User: What surface does this minibinder cover on its target, an SRPBCC family protein?

Target: MKNHDVQSVNIAASPEKVFDYIAKPENLPNWTRAFKKADQKSALLITPEGELQIDLETRVDANSGTIDWYMTMPDGTVGTAFSRVTEDGDGQAIYSFVLMAPPVPLEMVEGALSAQIGQLADELKKLQQILN

Starting binder: SNGSLSQFEVFHILVMVKDILRKGKPAPSDEQLDAFFRELGMSDEEVENAKRLYQEMFDRFKKLQ

Modelled complex:
């Protein structure tokens, strides 16, 4: 059973520009729908019951171009996402994203992952539009 | 899109389910979930998928309590 998917997009901007934009958690609301606000320590989600804060750790390495997210719920459950900005050989960028299944019981993983694949492509396209 | 939900949106739904269960509250009505997901900017297909996933998670995690 596959619990991941990998997608990439070409972005017509320098790897440094692309990395700097994505590495700033304050930009997450601009290209994702899930987050109302985010900073170096936390993210704010809107729920039907009101606003809910989660812990957010953004692990970055500019030398390797990696941007990884660790999202911790109030009960201690951790969601993860992993990404990398790579130079494309012509001074522009390739942004790759590893889509991870959410931390749910195994029988729900395949359905959740299947539902996510198309929207990741749309989010990566939105990043491309912002950064081109 | 084809009604797919992003990784962040599926995580968001999981957070919503766990929050309401932790507070001991009943699940929102279908109409409340529909309005909520549309306000987030979801399409008709995305809303239907999000509501289905929410209910599946809610039922599963409620049994684990």
């Amino acid at each position: 059973m596959k619990n991941h998917d990998v997608q990439s997009v070409n972005i017509a901007a320098s790897p440094e520009k692309v990395f700097d934009y994505i590495a700033k958690p304050e930009n997450l609301p601009n290209w994702t729908r899930a987050f109302k606000k985010a900073d170096q320590k936390s993210a704010l989600l809107i729920t039907p019951e009101g606003e809910l804060q989660i812990d957010l750790e953004t692990r970055v390495d500019a030398n390797s171009g990696t941007i990884d997210w660790y999202m911790t719920m109030p009960d201690g459950t951790v969601g993860t996402a992993f990404s990398r900005v790579t130079e494309d050989g012509d001074g522009q960028a390739i942004y790759s994203f590893v889509l991870m299944a959410p931390p749910v019981p195994l029988e729900m993983v395949e359905g959740a992952l299947s539902a996510q694949i198309g929207q990741l492509a749309d989010e990566l396209k939105k990043l491309q539009q912002i950064l081109n | 899109s084809n009604g797919s939900l992003s990784q962040f949106e599926v995580f968001h739904i999981l957070v919503m389910v766990k929050d309401i269960l932790r507070k001991g509250k009943p699940a929102p009505s279908d109409e409340q979930l529909d309005a909520f997901f549309r306000e987030l900017g979801m399409s008709d297909e995305e809303v239907e998928n999000a509501k289905r996933l929410y209910q599946e998670m809610f039922d599963r995690f409620k049994k684990l309590q």

Model: Its first helix lies across a largely hydrophobic surface of strands and helices, bordered by loops bearing charged residues. All structures and outcomes here are predictions, with no affinity measurements behind them.

User: With this binder as the parent sequence, what about methionine in place of Phe36 and tyrosine in place of Phe61?

Model: Phe36 rests on target Ile46, Thr47 and Pro48, and Phe61 on target Pro105. Computed binding is about unchanged. Both replacements keep those contacts, and tyrosine adds a hydrogen bond to the target's Pro103 backbone. The parent stays, as it does unless a candidate improves on it.

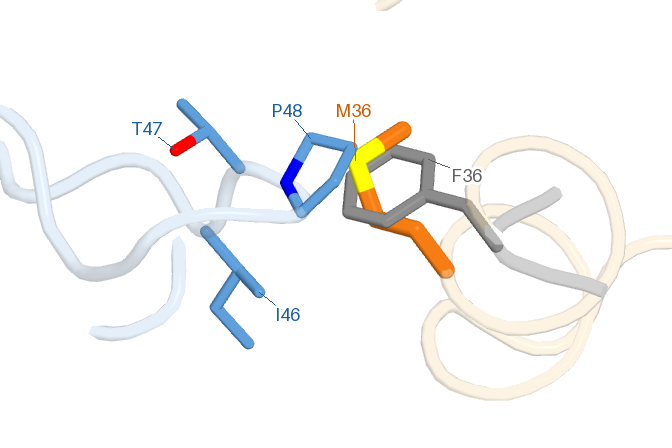
Methionine (orange) in place of Phe36 (gray), beside target Ile46, Thr47 and Pro48 (blue). Throughout, dashed lines are the polar contacts of just the one model drawn; the discussion ignores those that don't recur across predictions.

User: Isoleucine in place of both Leu5 and Phe61?

Model: Leu5 makes backbone hydrogen bonds with target Ala115 and Gln116, while Phe61 meets target Pro105. The pair is computed to be neutral. Ile5 retains a bond to Gln116 and Ile61 only grazes target Met108, suggesting that the ring at 61 is dispensable.

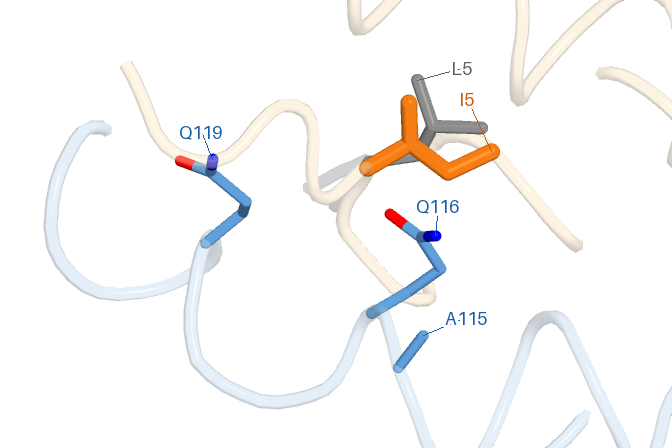
Isoleucine in place of Leu5, near target Ala115, Gln116 and Gln119.

User: Arginine in place of Glu9, with asparagine in place of Ile20?

Model: Glu9 forms a salt bridge with target Arg33 but sits near the target's like-charged Glu123; Ile20 touches target Glu49. Computed binding holds roughly level. The binder shifts, and neither newcomer makes much contact. Relief of repulsion may offset the lost bridge.

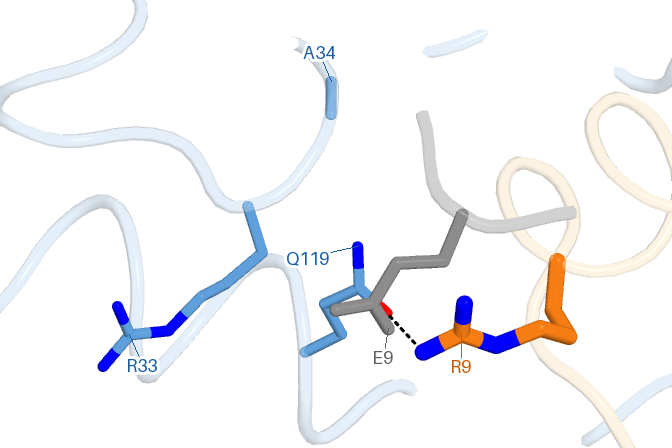
Arginine in place of Glu9, near target Arg33, Ala34 and Gln119.

User: Serine in place of Met16, with tyrosine in place of Phe61?

Model: Met16 lies against target Thr47 and Pro48, and Phe61 against target Pro105. By the model, this candidate is about as likely to bind. Serine keeps only Thr47, while tyrosine again bonds to target Pro103, so methionine's full reach seems unnecessary.

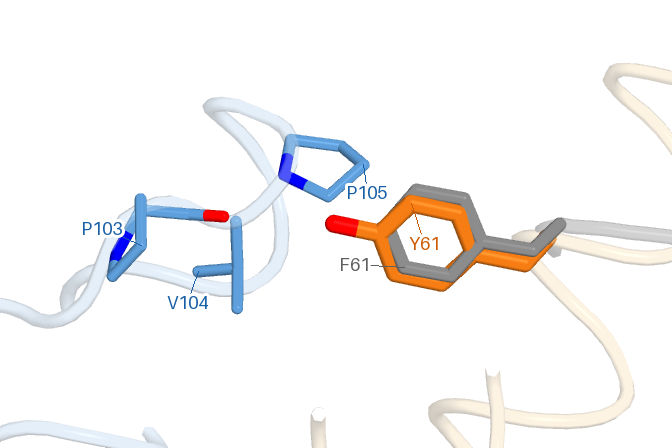
Tyrosine in place of Phe61, beside target Pro103, Val104 and Pro105.

User: Tyrosine in place of Leu5 and aspartate in place of Ser6?

Model: Leu5 has its backbone bonds, and Ser6 touches target Gln119 and bonds to target Glu123. Computed binding hardly moves. Tyr5 loses the backbone bonds, while Asp6 bonds to the target backbone at Arg33 and Ala34 but brings negative charge near Glu123. Gains and losses may cancel.

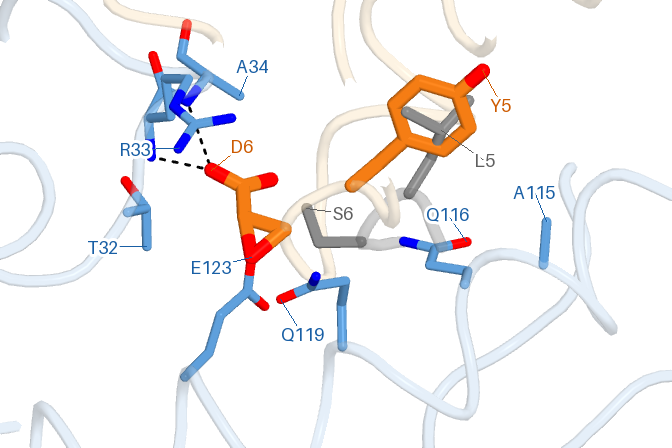
Aspartate in place of Ser6 and tyrosine in place of Leu5, near target Arg33, Ala34, Gln116 and Glu123.

User: Lysine in place of Asp19 and glutamine in place of Met57?

Model: Asp19 contacts target Leu52, and Met57 target Met108. Computed binding goes down. The binder cannot be placed reliably, so contacts cannot explain the drop or single out either mutation.

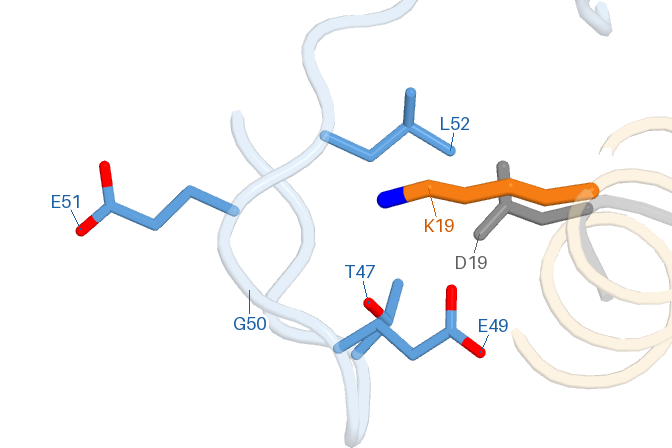
Lysine in place of Asp19, with target Thr47, Glu49, Glu51 and Leu52.

User: Tryptophan in place of Phe8 and tyrosine in place of His12?

Model: Phe8 sits in a pocket including target Phe35, Met71 and Phe97. His12 touches target Ala34 and Leu45 and bonds to the target's Ile46 backbone. The change is computed to be about neutral. Tryptophan reaches target Leu28 and Trp69 but leaves Ala81 and Phe97, and tyrosine preserves the bond. Both sites apparently accept larger rings.

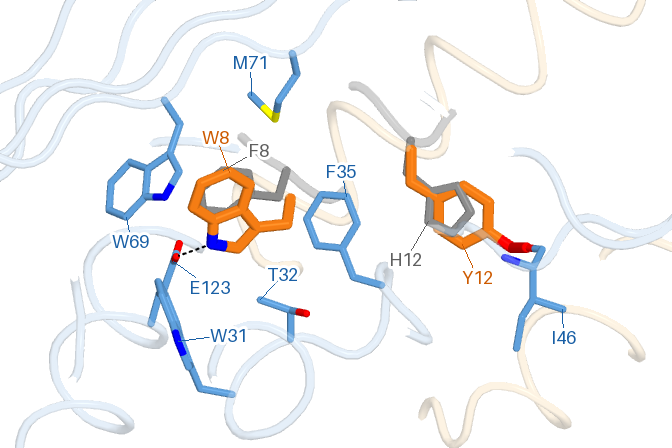
Tryptophan in place of Phe8 and tyrosine in place of His12, among target Phe35, Ile46, Trp69 and Met71.

User: Threonine in place of Lys23 and methionine in place of Glu46?

Model: Lys23 only brushes target Glu49, whereas Glu46 pairs with target Arg33. This candidate is less likely to bind, by the model. No dependable structure emerges; losing the salt bridge is a plausible cause, though it is not isolated.

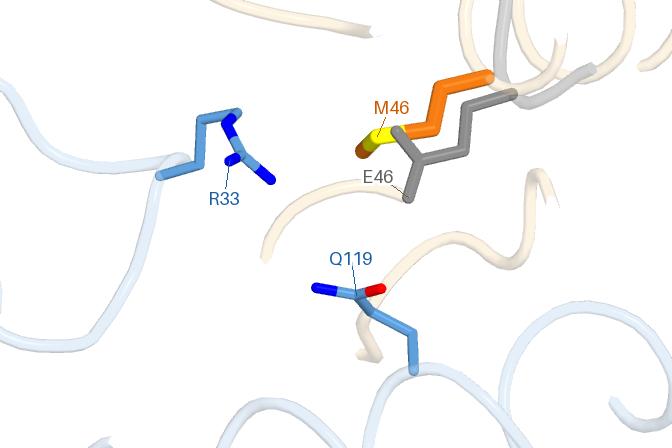
Methionine in place of Glu46, with target Arg33 and Gln119.

User: Phenylalanine in place of Ile20 and methionine in place of Phe36?

Model: Ile20 meets target Glu49, and Phe36 covers target Ile46 through Pro48. Computed binding stays much the same. Phe20 additionally reaches Pro48 and Met36 keeps the old contacts, so more packing on this loop seems to add little.

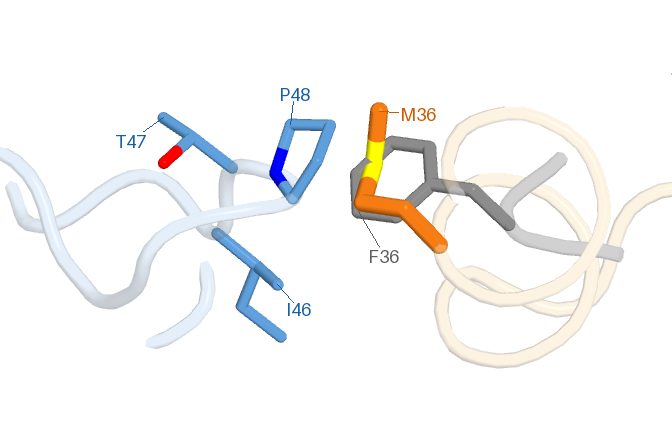
Methionine in place of Phe36, against target Ile46, Thr47 and Pro48.

User: Glutamine in place of Leu5 and aspartate in place of Glu46?

Model: Leu5 bonds to target Ala115 and Gln116, and Glu46 bridges to target Arg33. There is no appreciable change in computed binding. These interactions all survive, probably because position 5 uses its backbone and aspartate keeps the charge.

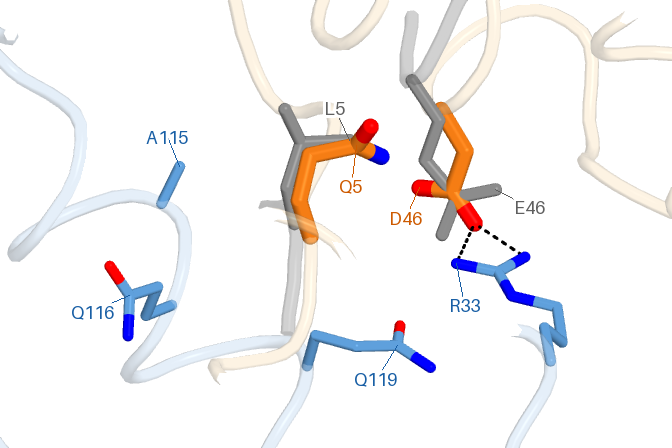
Glutamine in place of Leu5 and aspartate in place of Glu46, near target Arg33, Ala115 and Gln116.

User: Glutamine in place of Ser4 and alanine in place of Arg60?

Model: Ser4 bonds to the target's Ala115 backbone and touches its Gly118 and Gln119. Arg60 pairs with target Glu107 and leans on target Met108. Computed binding goes up, making this the parent sequence. Gln4 hydrogen-bonds to the target's Gln7 and contacts its Leu120, while Ala60 keeps Met108 without the salt bridge. Glutamine's longer reach may be responsible, but neither mutation is tested alone.

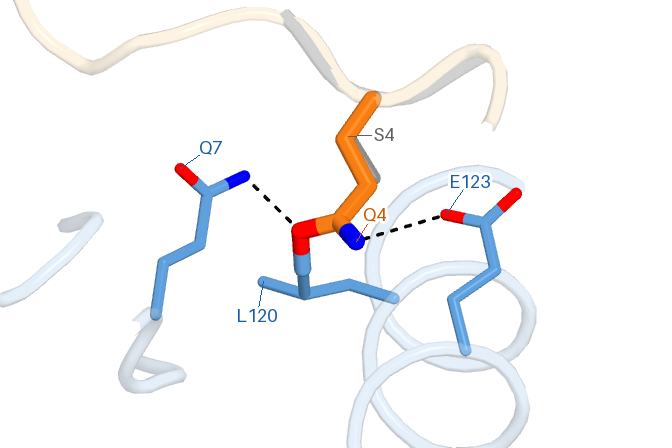
Glutamine in place of Ser4, near target Gln7, Leu120 and Glu123, with the old binder overlaid on the new pose.

User: Glutamine in place of Glu46 and leucine in place of Phe61?

Model: In this parent, Glu46 pairs with target Arg33 and Phe61 touches target Val104. The combination is computed to be strongly favorable and becomes the parent sequence. Gln46 hydrogen-bonds to both Arg33 and target Asp122, while Leu61 has no lasting contact. A neutral amide may suit these opposite charges better than an acid does, though leucine could contribute. Binder Gln4 loses its bond to target Gln7 but gains target Ala121.

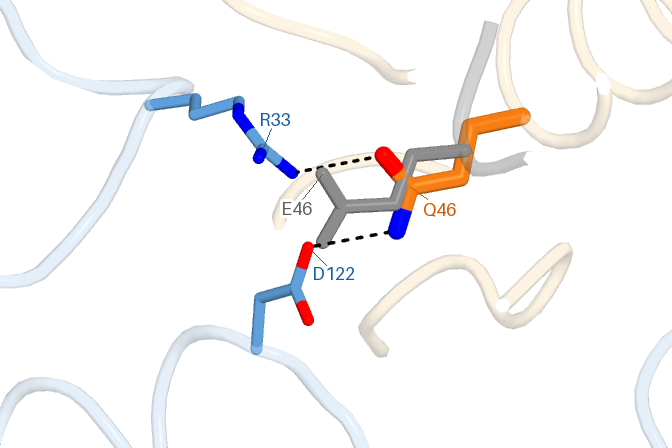
Glutamine in place of Glu46, beside target Arg33 and Asp122.

User: Leucine in place of Gly3 and arginine in place of Lys25?

Model: Gly3's backbone bonds to target Gln119, and Lys25 bridges to target Glu49. Computed binding falls sharply. Arginine keeps the bridge, but Leu3 trades the bond for contact with target Asp122 and Lys125, and binder Asn2 and Gln4 lose their hold on target Leu120. Bulk at position 3 probably displaces the binder's N-terminal loop.

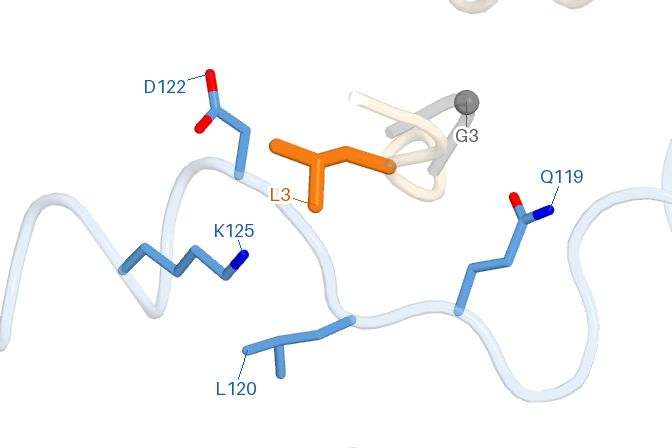
Leucine in place of Gly3, near target Gln119, Leu120, Asp122 and Lys125, with the old binder overlaid on the new pose.

User: Glycine in place of Asp19 and phenylalanine in place of Glu56?

Model: Asp19 rests on target Leu52, and Glu56 skims target Met108 through Ala112. By the model, this candidate is far less likely to bind. Phe56 meets Met108, but Gly19 loses Leu52. Glycine may also loosen the main helix. Both candidates replacing Asp19 fare worse, although each carries another mutation.

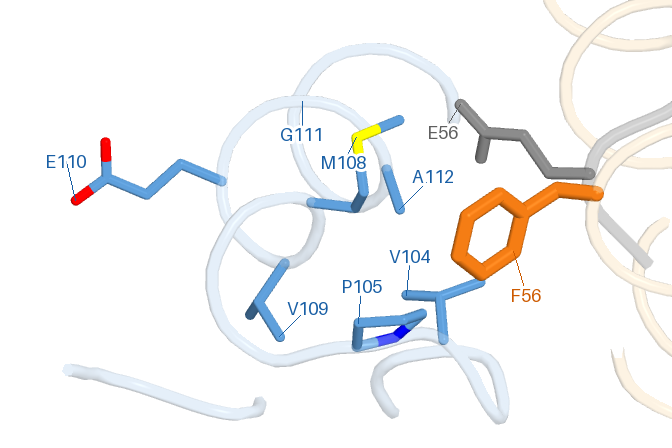
Phenylalanine in place of Glu56, near target Val104, Pro105 and Met108 through Ala112.

User: Proline in place of Ala27 and glutamate in place of Gln46?

Model: Ala27 has no stable target partner, while Gln46 bonds to target Arg33 and Asp122. The pair is computed to be strongly unfavorable. Pro27 also lacks a partner, and Glu46 regains the Arg33 salt bridge but puts negative charge beside Asp122. That supports a preference for the amide, though proline could distort its own loop.

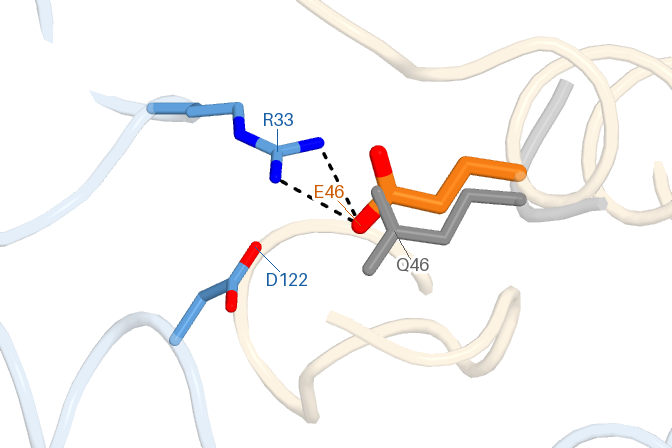
Glutamate in place of Gln46, beside target Arg33 and Asp122.

User: Leucine in place of Met16 and serine in place of Lys18?

Model: Met16 covers target Thr47 and Pro48. Lys18 touches target Met73, pairs with its Asp75 and bonds to its Thr77. Computed binding drops steeply, leaving no trustworthy structure. Since an earlier parent tolerates serine at 16, losing the lysine is the likelier cause.

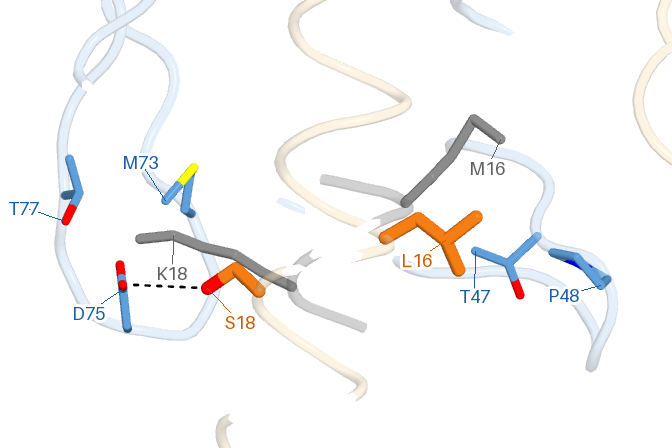
Serine in place of Lys18 and leucine in place of Met16, with target Thr47, Pro48, Met73, Asp75 and Thr77.

User: Tyrosine in place of both Phe8 and Phe11?

Model: Phe8 nestles among target residues including Trp31, Phe35, Trp69 and Phe97, and Phe11 lies on target Ile54, Met71, Met73 and Gly79. The model makes this candidate much less likely to bind, and its placement is uncertain. Burying hydroxyl groups in such nonpolar surroundings is probably costly, but either site could be responsible.

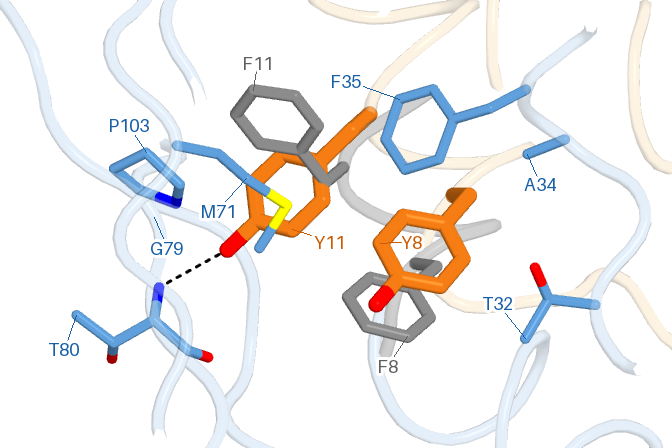
Tyrosine in place of Phe8 and Phe11, with target Thr32, Phe35, Met71 and Gly79.

User: Tyrosine in place of Gln4 and glutamine in place of His12?

Model: Gln4 contacts target Gln116 and Gln119 through Ala121; His12 engages target Ala34, Leu45 and Ile46. Computed binding goes down. Tyr4 keeps its site's contacts and adds others, including a bond to target Asp5. Gln12 retains the Ile46 bond but loses Leu45. The missing ring may matter, as may lost binder contacts with target Val104 and Val109.

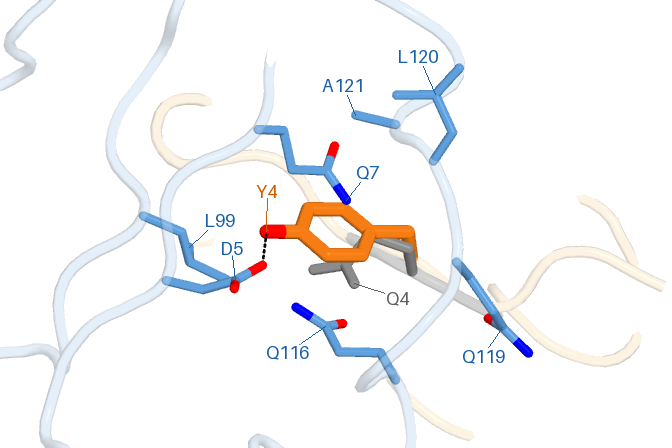
Tyrosine in place of Gln4, among target Asp5, Gln7, Leu99 and Leu120.

User: Which sequence comes out best, and what does this target want?

Model: The best carries glutamine in place of both Ser4 and Glu46, alanine in place of Arg60 and leucine in place of Phe61. Its computed binding is far above the start's, and its interface is confidently predicted.

Best binder: SNGQLSQFEVFHILVMVKDILRKGKPAPSDEQLDAFFRELGMSDEQVENAKRLYQEMFDALKKLQ

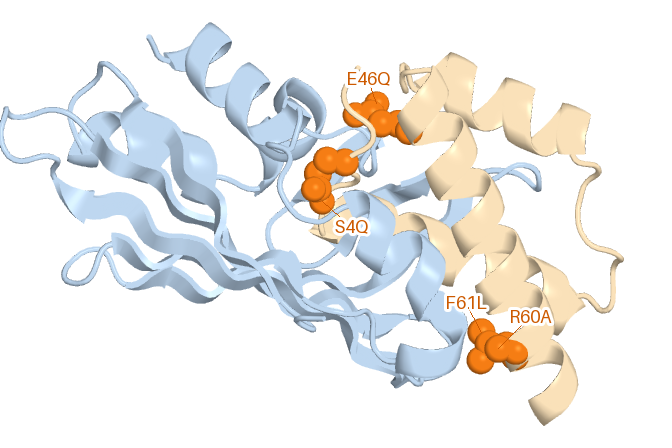
The whole complex, with the target pale blue, the binder pale orange and side chains differing from the start as orange spheres.

The predictions favor a main binder helix with nonpolar aromatic rings at 8 and 11, a hydrogen-bonding ring at 12, lysine at 18 facing target Asp75, and aspartate kept at 19. Around it, they favor glycine at 3, glutamine at 4 and a neutral amide at 46 between target Arg33 and Asp122. Binder positions 5, 20, 36 and 61 appear tolerant.

They disfavor tyrosines at 8 and 11 together, bulk at 3, glycine at 19, and an acid or methionine at 46. Because the mutations come in pairs, each single-position preference remains an inference.